Engineer: A single aromatic residue, a phenylalanine on a strand, stands among the aliphatic and polar side chains of this site on GTP cyclohydrolase I from Lactobacillaceae. The binder is a nanobody, and both chains are numbered sequentially.

Target: MFQAGYGRYATYGVIAVLPGEIIDSIWHIIDRNLQGVVPLQNMLNFNLGEKEGKLTITFTEADNAAIKITFDLPYSWNEEFPKEVLAYDDGRSQTILLPSEAS

Starting nanobody: EVQLVESGGGLVQTGGSLRLSCTASGSISDFIFMGWYRQVPGTQYELVAGINSEGSTYYEDSVKGRFTISRDNAKNTLYLQMNSLKPEDTGMYYCAGLLSRAGDVSWGQGTQVTVSS

Folding the sequences together gives this model.
């Protein structure tokens, strides 16, 4: 799941609330830090948080507490950022979306 | 760059035990996630057991109750205790860790485990 070379998108809902460089960082985490390190399902969870005024992104996987990995990013925290985004791979394209958009 | 070196592999009979070690050239406490991986030739790597920086552990279903991952920060070593070994556990076992500062994954060179029937 989430192999490079497929079409990658973000929903209008995500683009409205996250800068492009943060969206790009999520794809970088998938490609460089998660692929081949942990099993990836077709829906990934990313929780956005703050540490000392800077953005953190926590990858979690349901049913497995040890697969909880927090990345420190160099971007300032903004209270308007969503608390969670998802990445979905339907086998043809890969999309970053809000939880409200997944149903 | 942190170097990881695995040891402890070998040939063992079904039902036997092995303990794998993975020694780091730097501080093991800098890893936000570490794992043991295995590969049968011609297949993808499979995460067998993992441990995060808080000490929470993950096990692949086929090894639960037989394998135990642990780490010793004083010795800079990650361990995998493998009990009740089966022929299907045969493979090359790799240690890997995700560094908080580097953002990339460090991989060892592997140690062979062969379980005879």
């Amino acid at each position: 799941m989430f192999q490079a070379g497929y079409g990658r998108y973000a929903t209008y809902g995500v683009i409205a609330v996250l800068p492009g460089e943060i969206i790009d960082s999520i794809w970088h985490i998938i490609d460089r830090n998660l692929q081949g390190v942990v099993p990836l399902q077709n829906m990934l969870n990313f929780n956005l948080g703050e540490k000392e005024g800077k953005l953190t992104i926590t990858f979690t996987e349901a049913d497995n507490a040890a697969i909880k990995i927090t990345f420190d990013l160099p971007y300032s925290w903004n209270e308007e950022f969503p608390k969670e985004v998802l990445a979905y791979d339907d086998g043809r394209s890969q999309t970053i979306l809000l939880p409200s958009e997944a149903s | 760059e942190v170097q990881l070196v695995e040891s402890g592999g070998g040939l063992v009979q079904t039902g036997g035990s092995l303990r794998l070690s993975c020694t780091a050239s730097g501080s093991i406490s800098d890893f936000i996630f570490m794992g043991w991986y295995r590969q049968v030739p011609g297949t993808q790597y499979e995460l067998v057991a993992g441990i995060n920086s808080e000490g929470s552990t993950y096990y692949e279903d086929s090894v639960k109750g037989r394998f135990t991952i642990s780490r010793d920060n004083a010795k800079n070593t990650l361990y995998l205790q493998m009990n009740s070994l089966k022929p299907e556990d045969t493979g090359m076992y790799y240690c890997a860790g995700l560094l908080s500062r580097a953002g990339d994954v460090s991989w060892g060179q592997g140690t062979q485990v062969t379980v005879s029937s």

What surrounds that phenylalanine?

Analyst: The target's Phe71 lies on a strand running from Lys68 to Leu73. Nearby are a helix bearing Arg32 and Asn33, a loop with Val37 and Val38, and another with Asn64, Ala66 and Ile67. All the structures and outcomes here come from computational prediction, and none from an assay.

Engineer: The starting design is our reference. Its Phe33, in CDR1, rests against the target's Val37, Val38 and Ile69. What does F33M do?

Analyst: It is predicted to impair binding severely. The variant has no reliable pose, so its contacts are unknown. Flexible methionine may be a poor replacement for a rigid ring among these branched side chains.

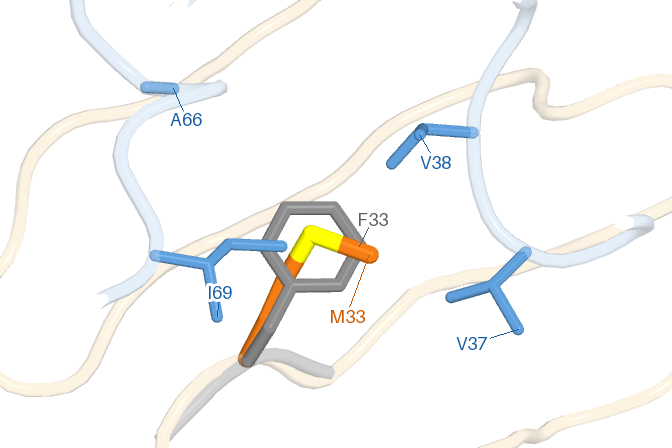
F33M laid onto the earlier design's pose, with the old side chain gray, the new one orange, and the target's Val37, Val38, Ala66 and Ile69 blue. The close-ups each come from a single predicted structure, whose polar contacts are dashed; a bond that most other predictions lack is treated as absent in the text.

Engineer: And F33H, against the same three hydrophobic residues?

Analyst: It comes out behind in the prediction, again with an uncertain placement. Histidine keeps a ring, but probably one too polar for this patch.

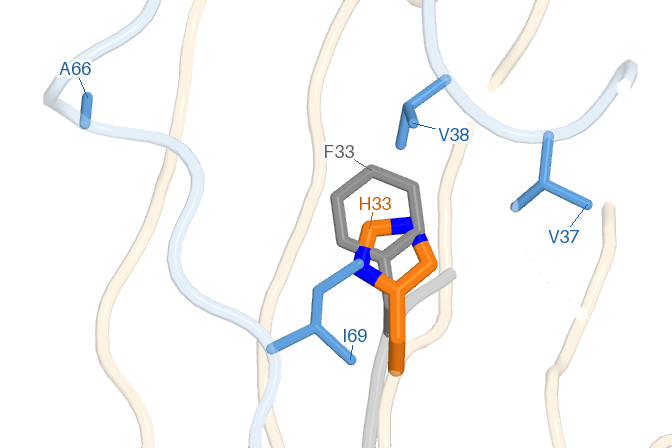
F33H with the target's Val37, Val38, Ala66 and Ile69.

Engineer: What about F33P at that contact?

Analyst: The predicted effect is strongly negative, and no dependable pose emerges. Proline has little reach and constrains the backbone, and either could matter.

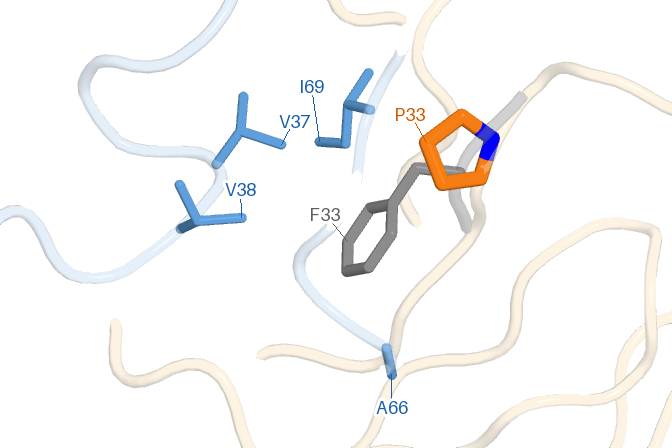
F33P laid onto the earlier design's pose, with the target's Val37, Val38, Ala66 and Ile69.

Engineer: Next door, the binder's Ile32 lies against the target's Ile69 and Phe71. How does I32A fare?

Analyst: It is predicted to improve binding and becomes the reference. Ala32 only grazes the target's Ile69 and Thr70, so added contact is not the explanation. A smaller side chain may let the loop settle more easily beside the strand.

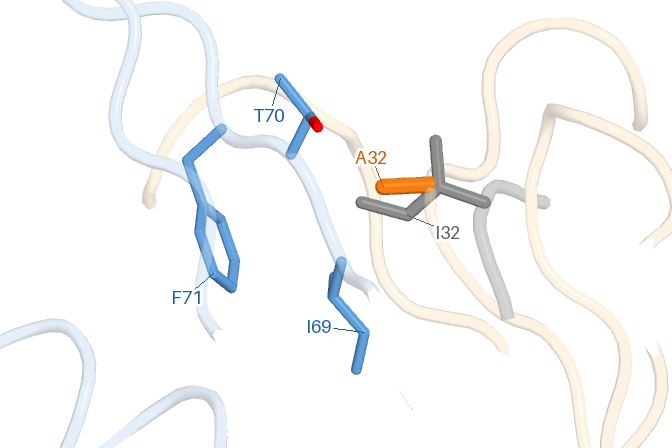
I32A with the target's Ile69, Thr70 and Phe71.

Engineer: Ser56 in the binder's CDR2 just brushes the target's Ala66. What happens with S56D?

Analyst: Predicted binding is essentially unchanged, so the reference stands. Asp56 leans on the target's Ala65 and Ala66, which offer its charge no partner.

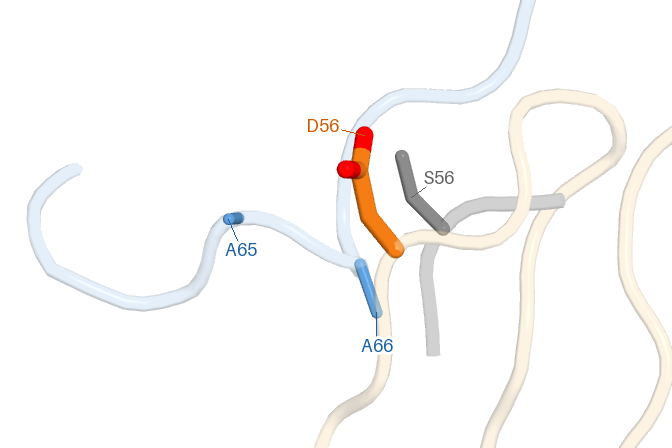
S56D with the target's Ala65 and Ala66.

Engineer: Also in CDR2, Tyr58 meets the target's Asn64 and Ile67. What of Y58E?

Analyst: That variant is inferior by the score. Glu58 touches Asn64 and hydrogen-bonds to it, while the binder's Phe33 picks up Ile67. A charge beside this partly nonpolar loop may cost more than the hydrogen bond returns.

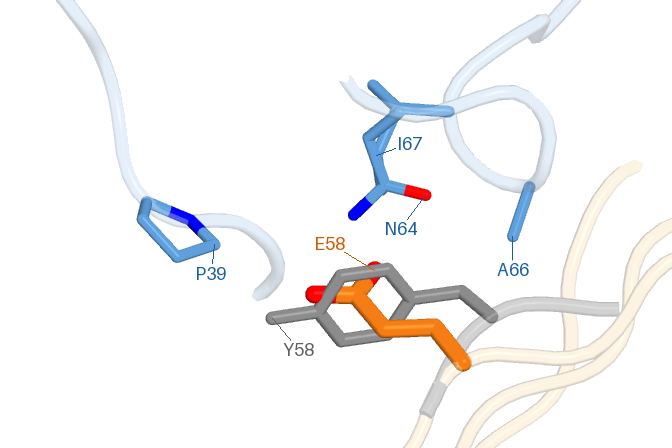
Y58E with the target's Pro39, Asn64, Ala66 and Ile67.

Engineer: In CDR3, Leu98 contacts the target's Asn33, Ile69 and Phe71. Does L98I change anything?

Analyst: It comes out ahead in the prediction and is the new reference, alongside I32A. Ile98 keeps Asn33 and Phe71 and meets the target's Val37 in place of Ile69, while the binder's Phe33 lets go of Val37. Branching closer to the backbone may fit the space between helix and strand better.

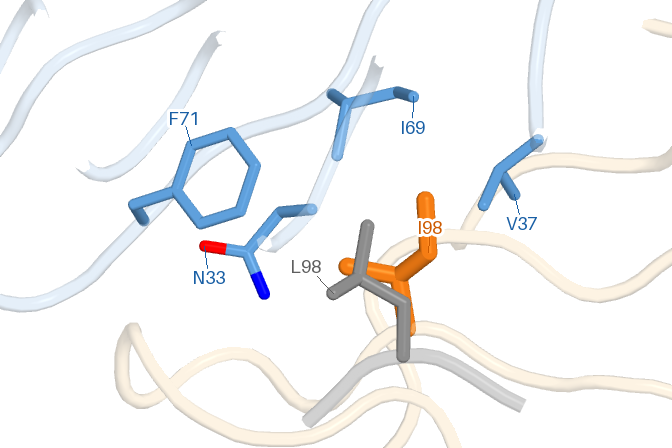
L98I with the target's Asn33, Val37, Ile69 and Phe71.

Engineer: The binder's Ser100 shares a backbone-to-backbone hydrogen bond with the target's Asp72. And with S100R?

Analyst: The predicted effect is neutral, and serine stays. Arg100 keeps that bond, lies against Asp72 and forms a salt bridge with it, but also approaches the target's Lys51. The attraction and repulsion may cancel.

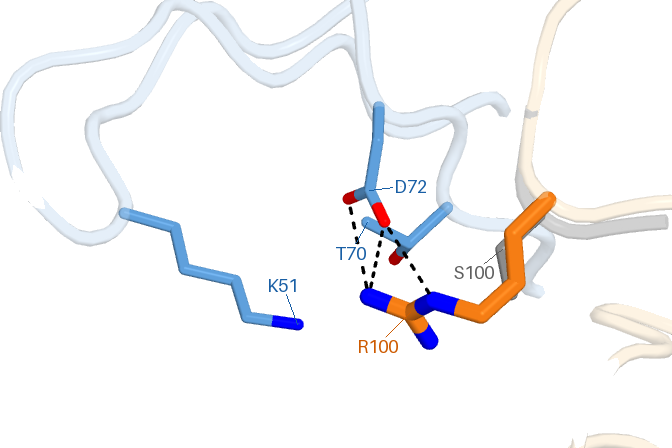
S100R with the target's Lys51, Thr70 and Asp72.

Engineer: The binder's Phe33 now sits on the target's Val38 and Ile69. How does F33N do?

Analyst: It falls far behind in the prediction, with no trustworthy pose. A small polar amide presumably cannot cover those hydrophobic side chains.

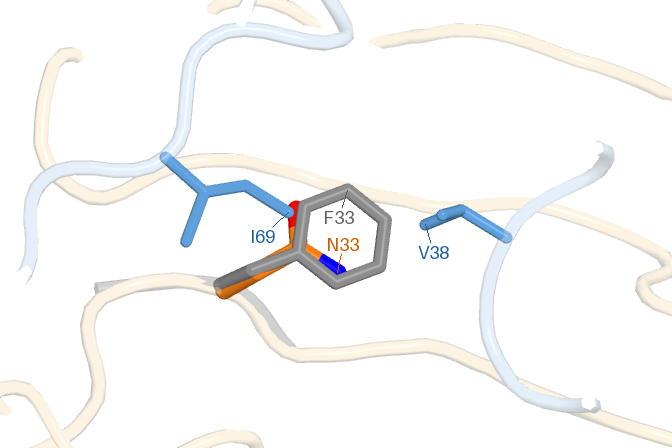
F33N with the target's Val38 and Ile69.

Engineer: And F33L, facing that same pair?

Analyst: By the score it is greatly inferior. Leu33 holds Ile69 but loses Val38. In CDR2, Asn52 moves its hydrogen bond from the backbone of the target's Lys68 to that of Ala66, and Ser56 settles against Ala66. Hydrophobicity alone seems insufficient, and the phenyl ring's size and shape probably matter.

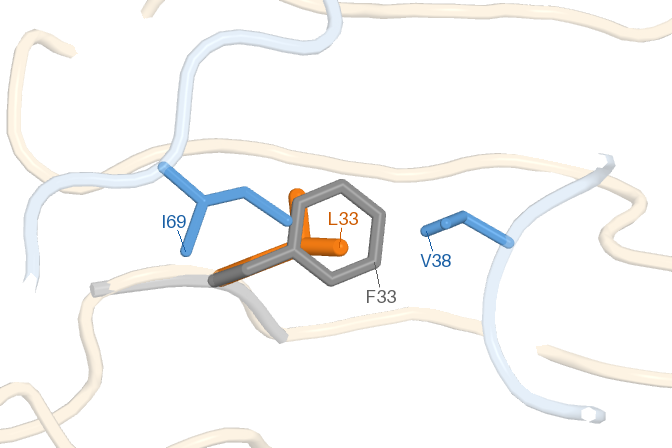
F33L with the target's Val38 and Ile69.

Engineer: Back at the binder's Ser100, with its backbone bond to the target's Asp72, what does S100M give?

Analyst: The prediction is level with the reference, which stays. Met100 makes the same bond and adds nothing. A main-chain contact would explain why serine, arginine and methionine all serve.

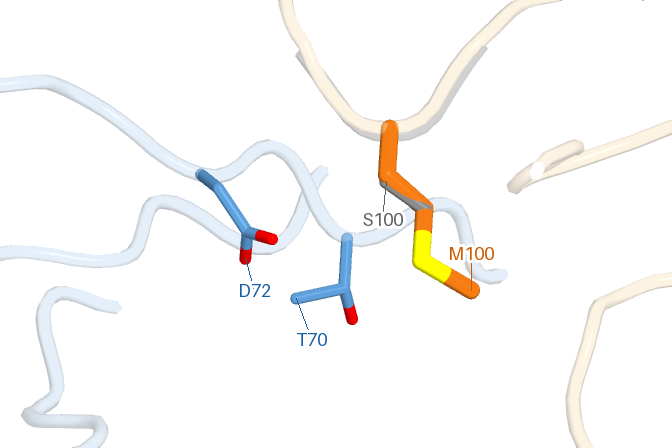
S100M with the target's Thr70 and Asp72.

Engineer: The binder's Arg101 makes only glancing contact with the target's Asp72. What about R101S?

Analyst: The predicted effect is strongly positive, and the substitution joins I32A and L98I in the reference. Ser101 hardly meets Asp72 either, but the neighboring Ala102 now rests on the target's Phe71. Shedding a long, little-used side chain may let CDR3 sit closer, though one new contact only partly explains so large a change.

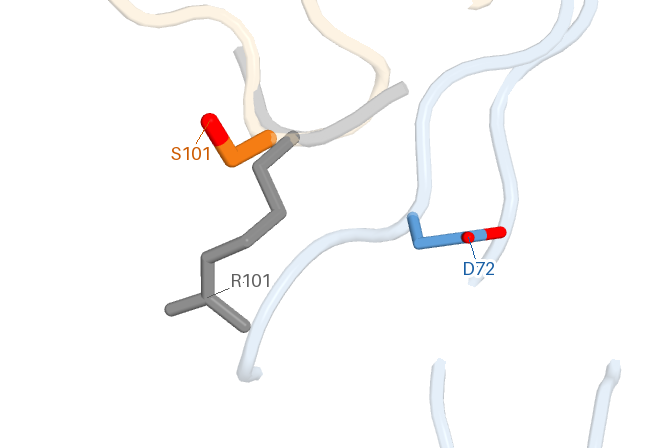
R101S with the target's Asp72.

Engineer: The binder's Tyr58 now lies along the target's Ala66 and Ile67. How does Y58V compare?

Analyst: Predicted binding holds steady, and tyrosine is kept. Val58 touches Asn64 and Ala66. Elsewhere, the binder's Glu54 leans on the target's Lys68, and the backbone of its Ala102 hydrogen-bonds to the target's Asn33. A ring appears optional at 58.

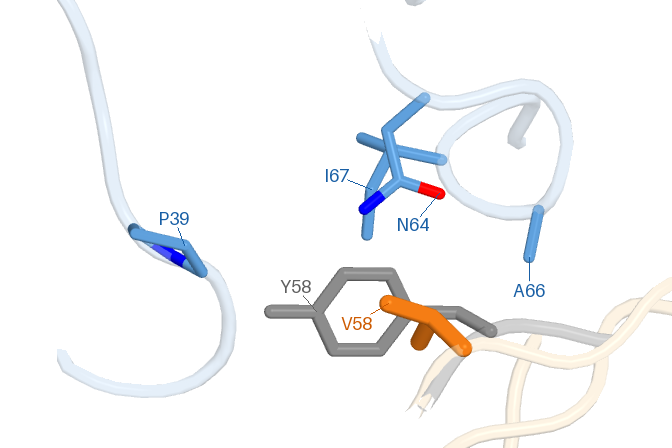
Y58V with the target's Pro39, Asn64, Ala66 and Ile67.

Engineer: And Y58W, from the same contacts with Ala66 and Ile67?

Analyst: It ties by the score, so the reference is unchanged. Trp58 keeps both and adds packing and a hydrogen bond with the target's Asn64. Taken with valine and glutamate, this suggests that size matters less here than an uncharged, largely nonpolar side chain.

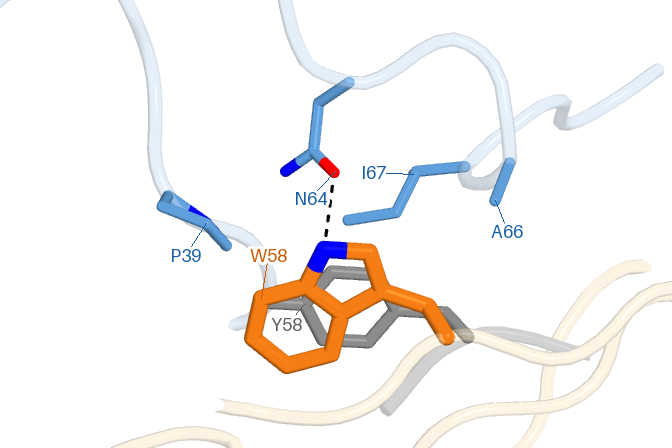
Y58W with the target's Pro39, Asn64, Ala66 and Ile67.

Engineer: The binder's Ala32 skims the target's Ile69 and Thr70. What does A32D do?

Analyst: It is predicted to impair binding greatly. Asp32 presses on Ile69 and hydrogen-bonds to the Thr70 backbone, but the interface shifts around it. The binder's Asn52 trades the backbone of the target's Lys68 for those of Ala65 and Ala66, and the binder's Phe33 gains Ala66. Tyr58 loses the target's Ile67, and Ile98 loses the target's Asn33. A carboxylate beside hydrophobic Ile69 is probably costly, in a spot that seems to prefer something small and nonpolar.

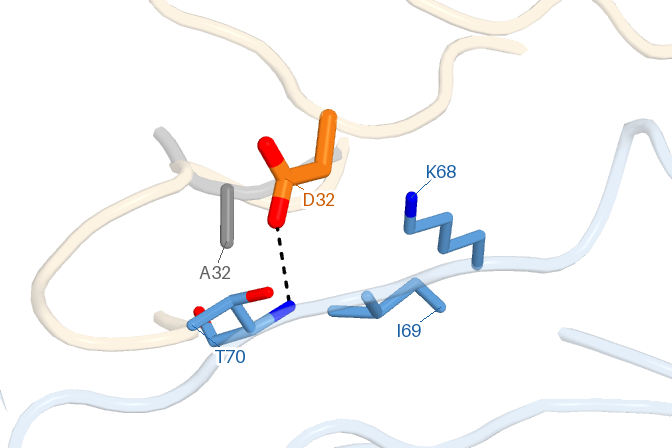
A32D with the target's Lys68, Ile69 and Thr70.

Engineer: The binder's Ala102 sits against the target's Phe71. What follows from A102G?

Analyst: The predicted effect is negative, so alanine remains. Gly102 has only faint contact with the target's Asn33 and Phe71, although the binder's Tyr58 gains Asn64. The methyl group likely supplies useful packing on the ring, and glycine may also loosen the loop.

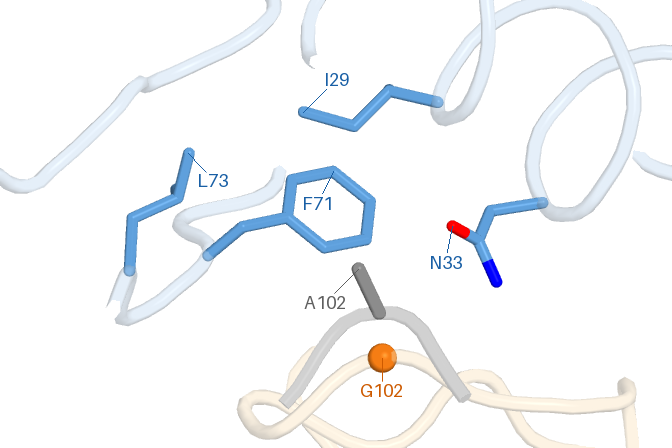
A102G with the target's Ile29, Asn33, Phe71 and Leu73.

Engineer: Glu54 in the binder's CDR2 forms a salt bridge with the target's Lys68. What about E54L?

Analyst: Predicted binding barely moves, and the reference stands. Leu54 has no consistent contact with the target. The salt bridge seems to contribute little, perhaps because water competes for both charges.

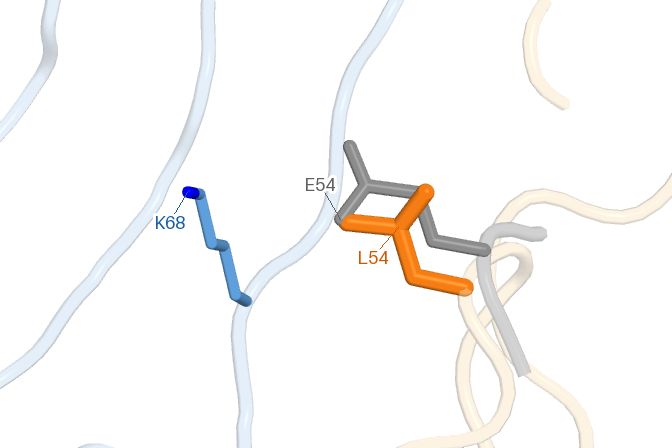
E54L with the target's Lys68.

Engineer: Which design is best overall?

Analyst: The one carrying I32A, L98I and R101S. It comes out far ahead of the start in the prediction, and its interface is modelled with confidence.

Final nanobody: EVQLVESGGGLVQTGGSLRLSCTASGSISDFAFMGWYRQVPGTQYELVAGINSEGSTYYEDSVKGRFTISRDNAKNTLYLQMNSLKPEDTGMYYCAGILSSAGDVSWGQGTQVTVSS

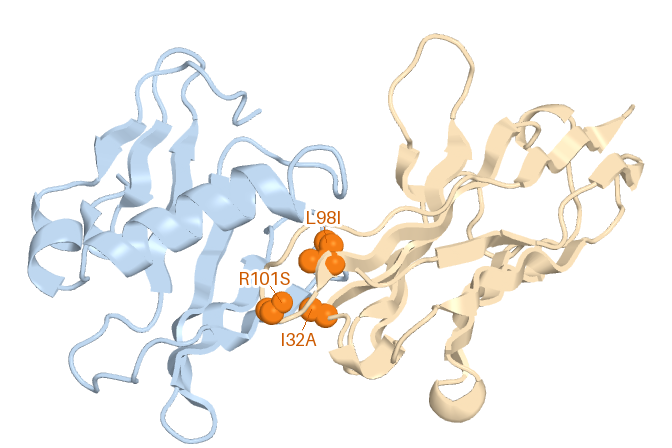
The final complex, with the target pale blue, the binder pale orange, and side chains that differ from the start as orange spheres.

Engineer: So what does this target want from a binder?

Analyst: The predictions favor close, nonpolar packing on its Val37, Val38, Ile69 and Phe71. On the binder, that means phenylalanine at 33, where every replacement falls behind, and isoleucine at 98, which in the final model spans the target's Asn33, Val37, Ile69 and Phe71. They also favor small residues nearby: alanine at 32, serine at 101, and alanine at 102 against Phe71.

Several other binder contacts are present in the final model but untested by substitution. Tyr37 and Asn52 hydrogen-bond to the backbone of the target's Val37 and Lys68, respectively, and Leu47 covers Val38. The Gly103 backbone bonds to the target's Asn33, Asp104 pairs with its Arg32, and Val105 rests on its Asn33 and Val37.

Binder positions 54, 56 and 100 tolerate the substitutions tried, and 58 accepts tyrosine, valine or tryptophan. The predictions disfavor an acidic residue at 32 or 58, arginine at 101, glycine at 102, and giving up the phenyl ring at 33.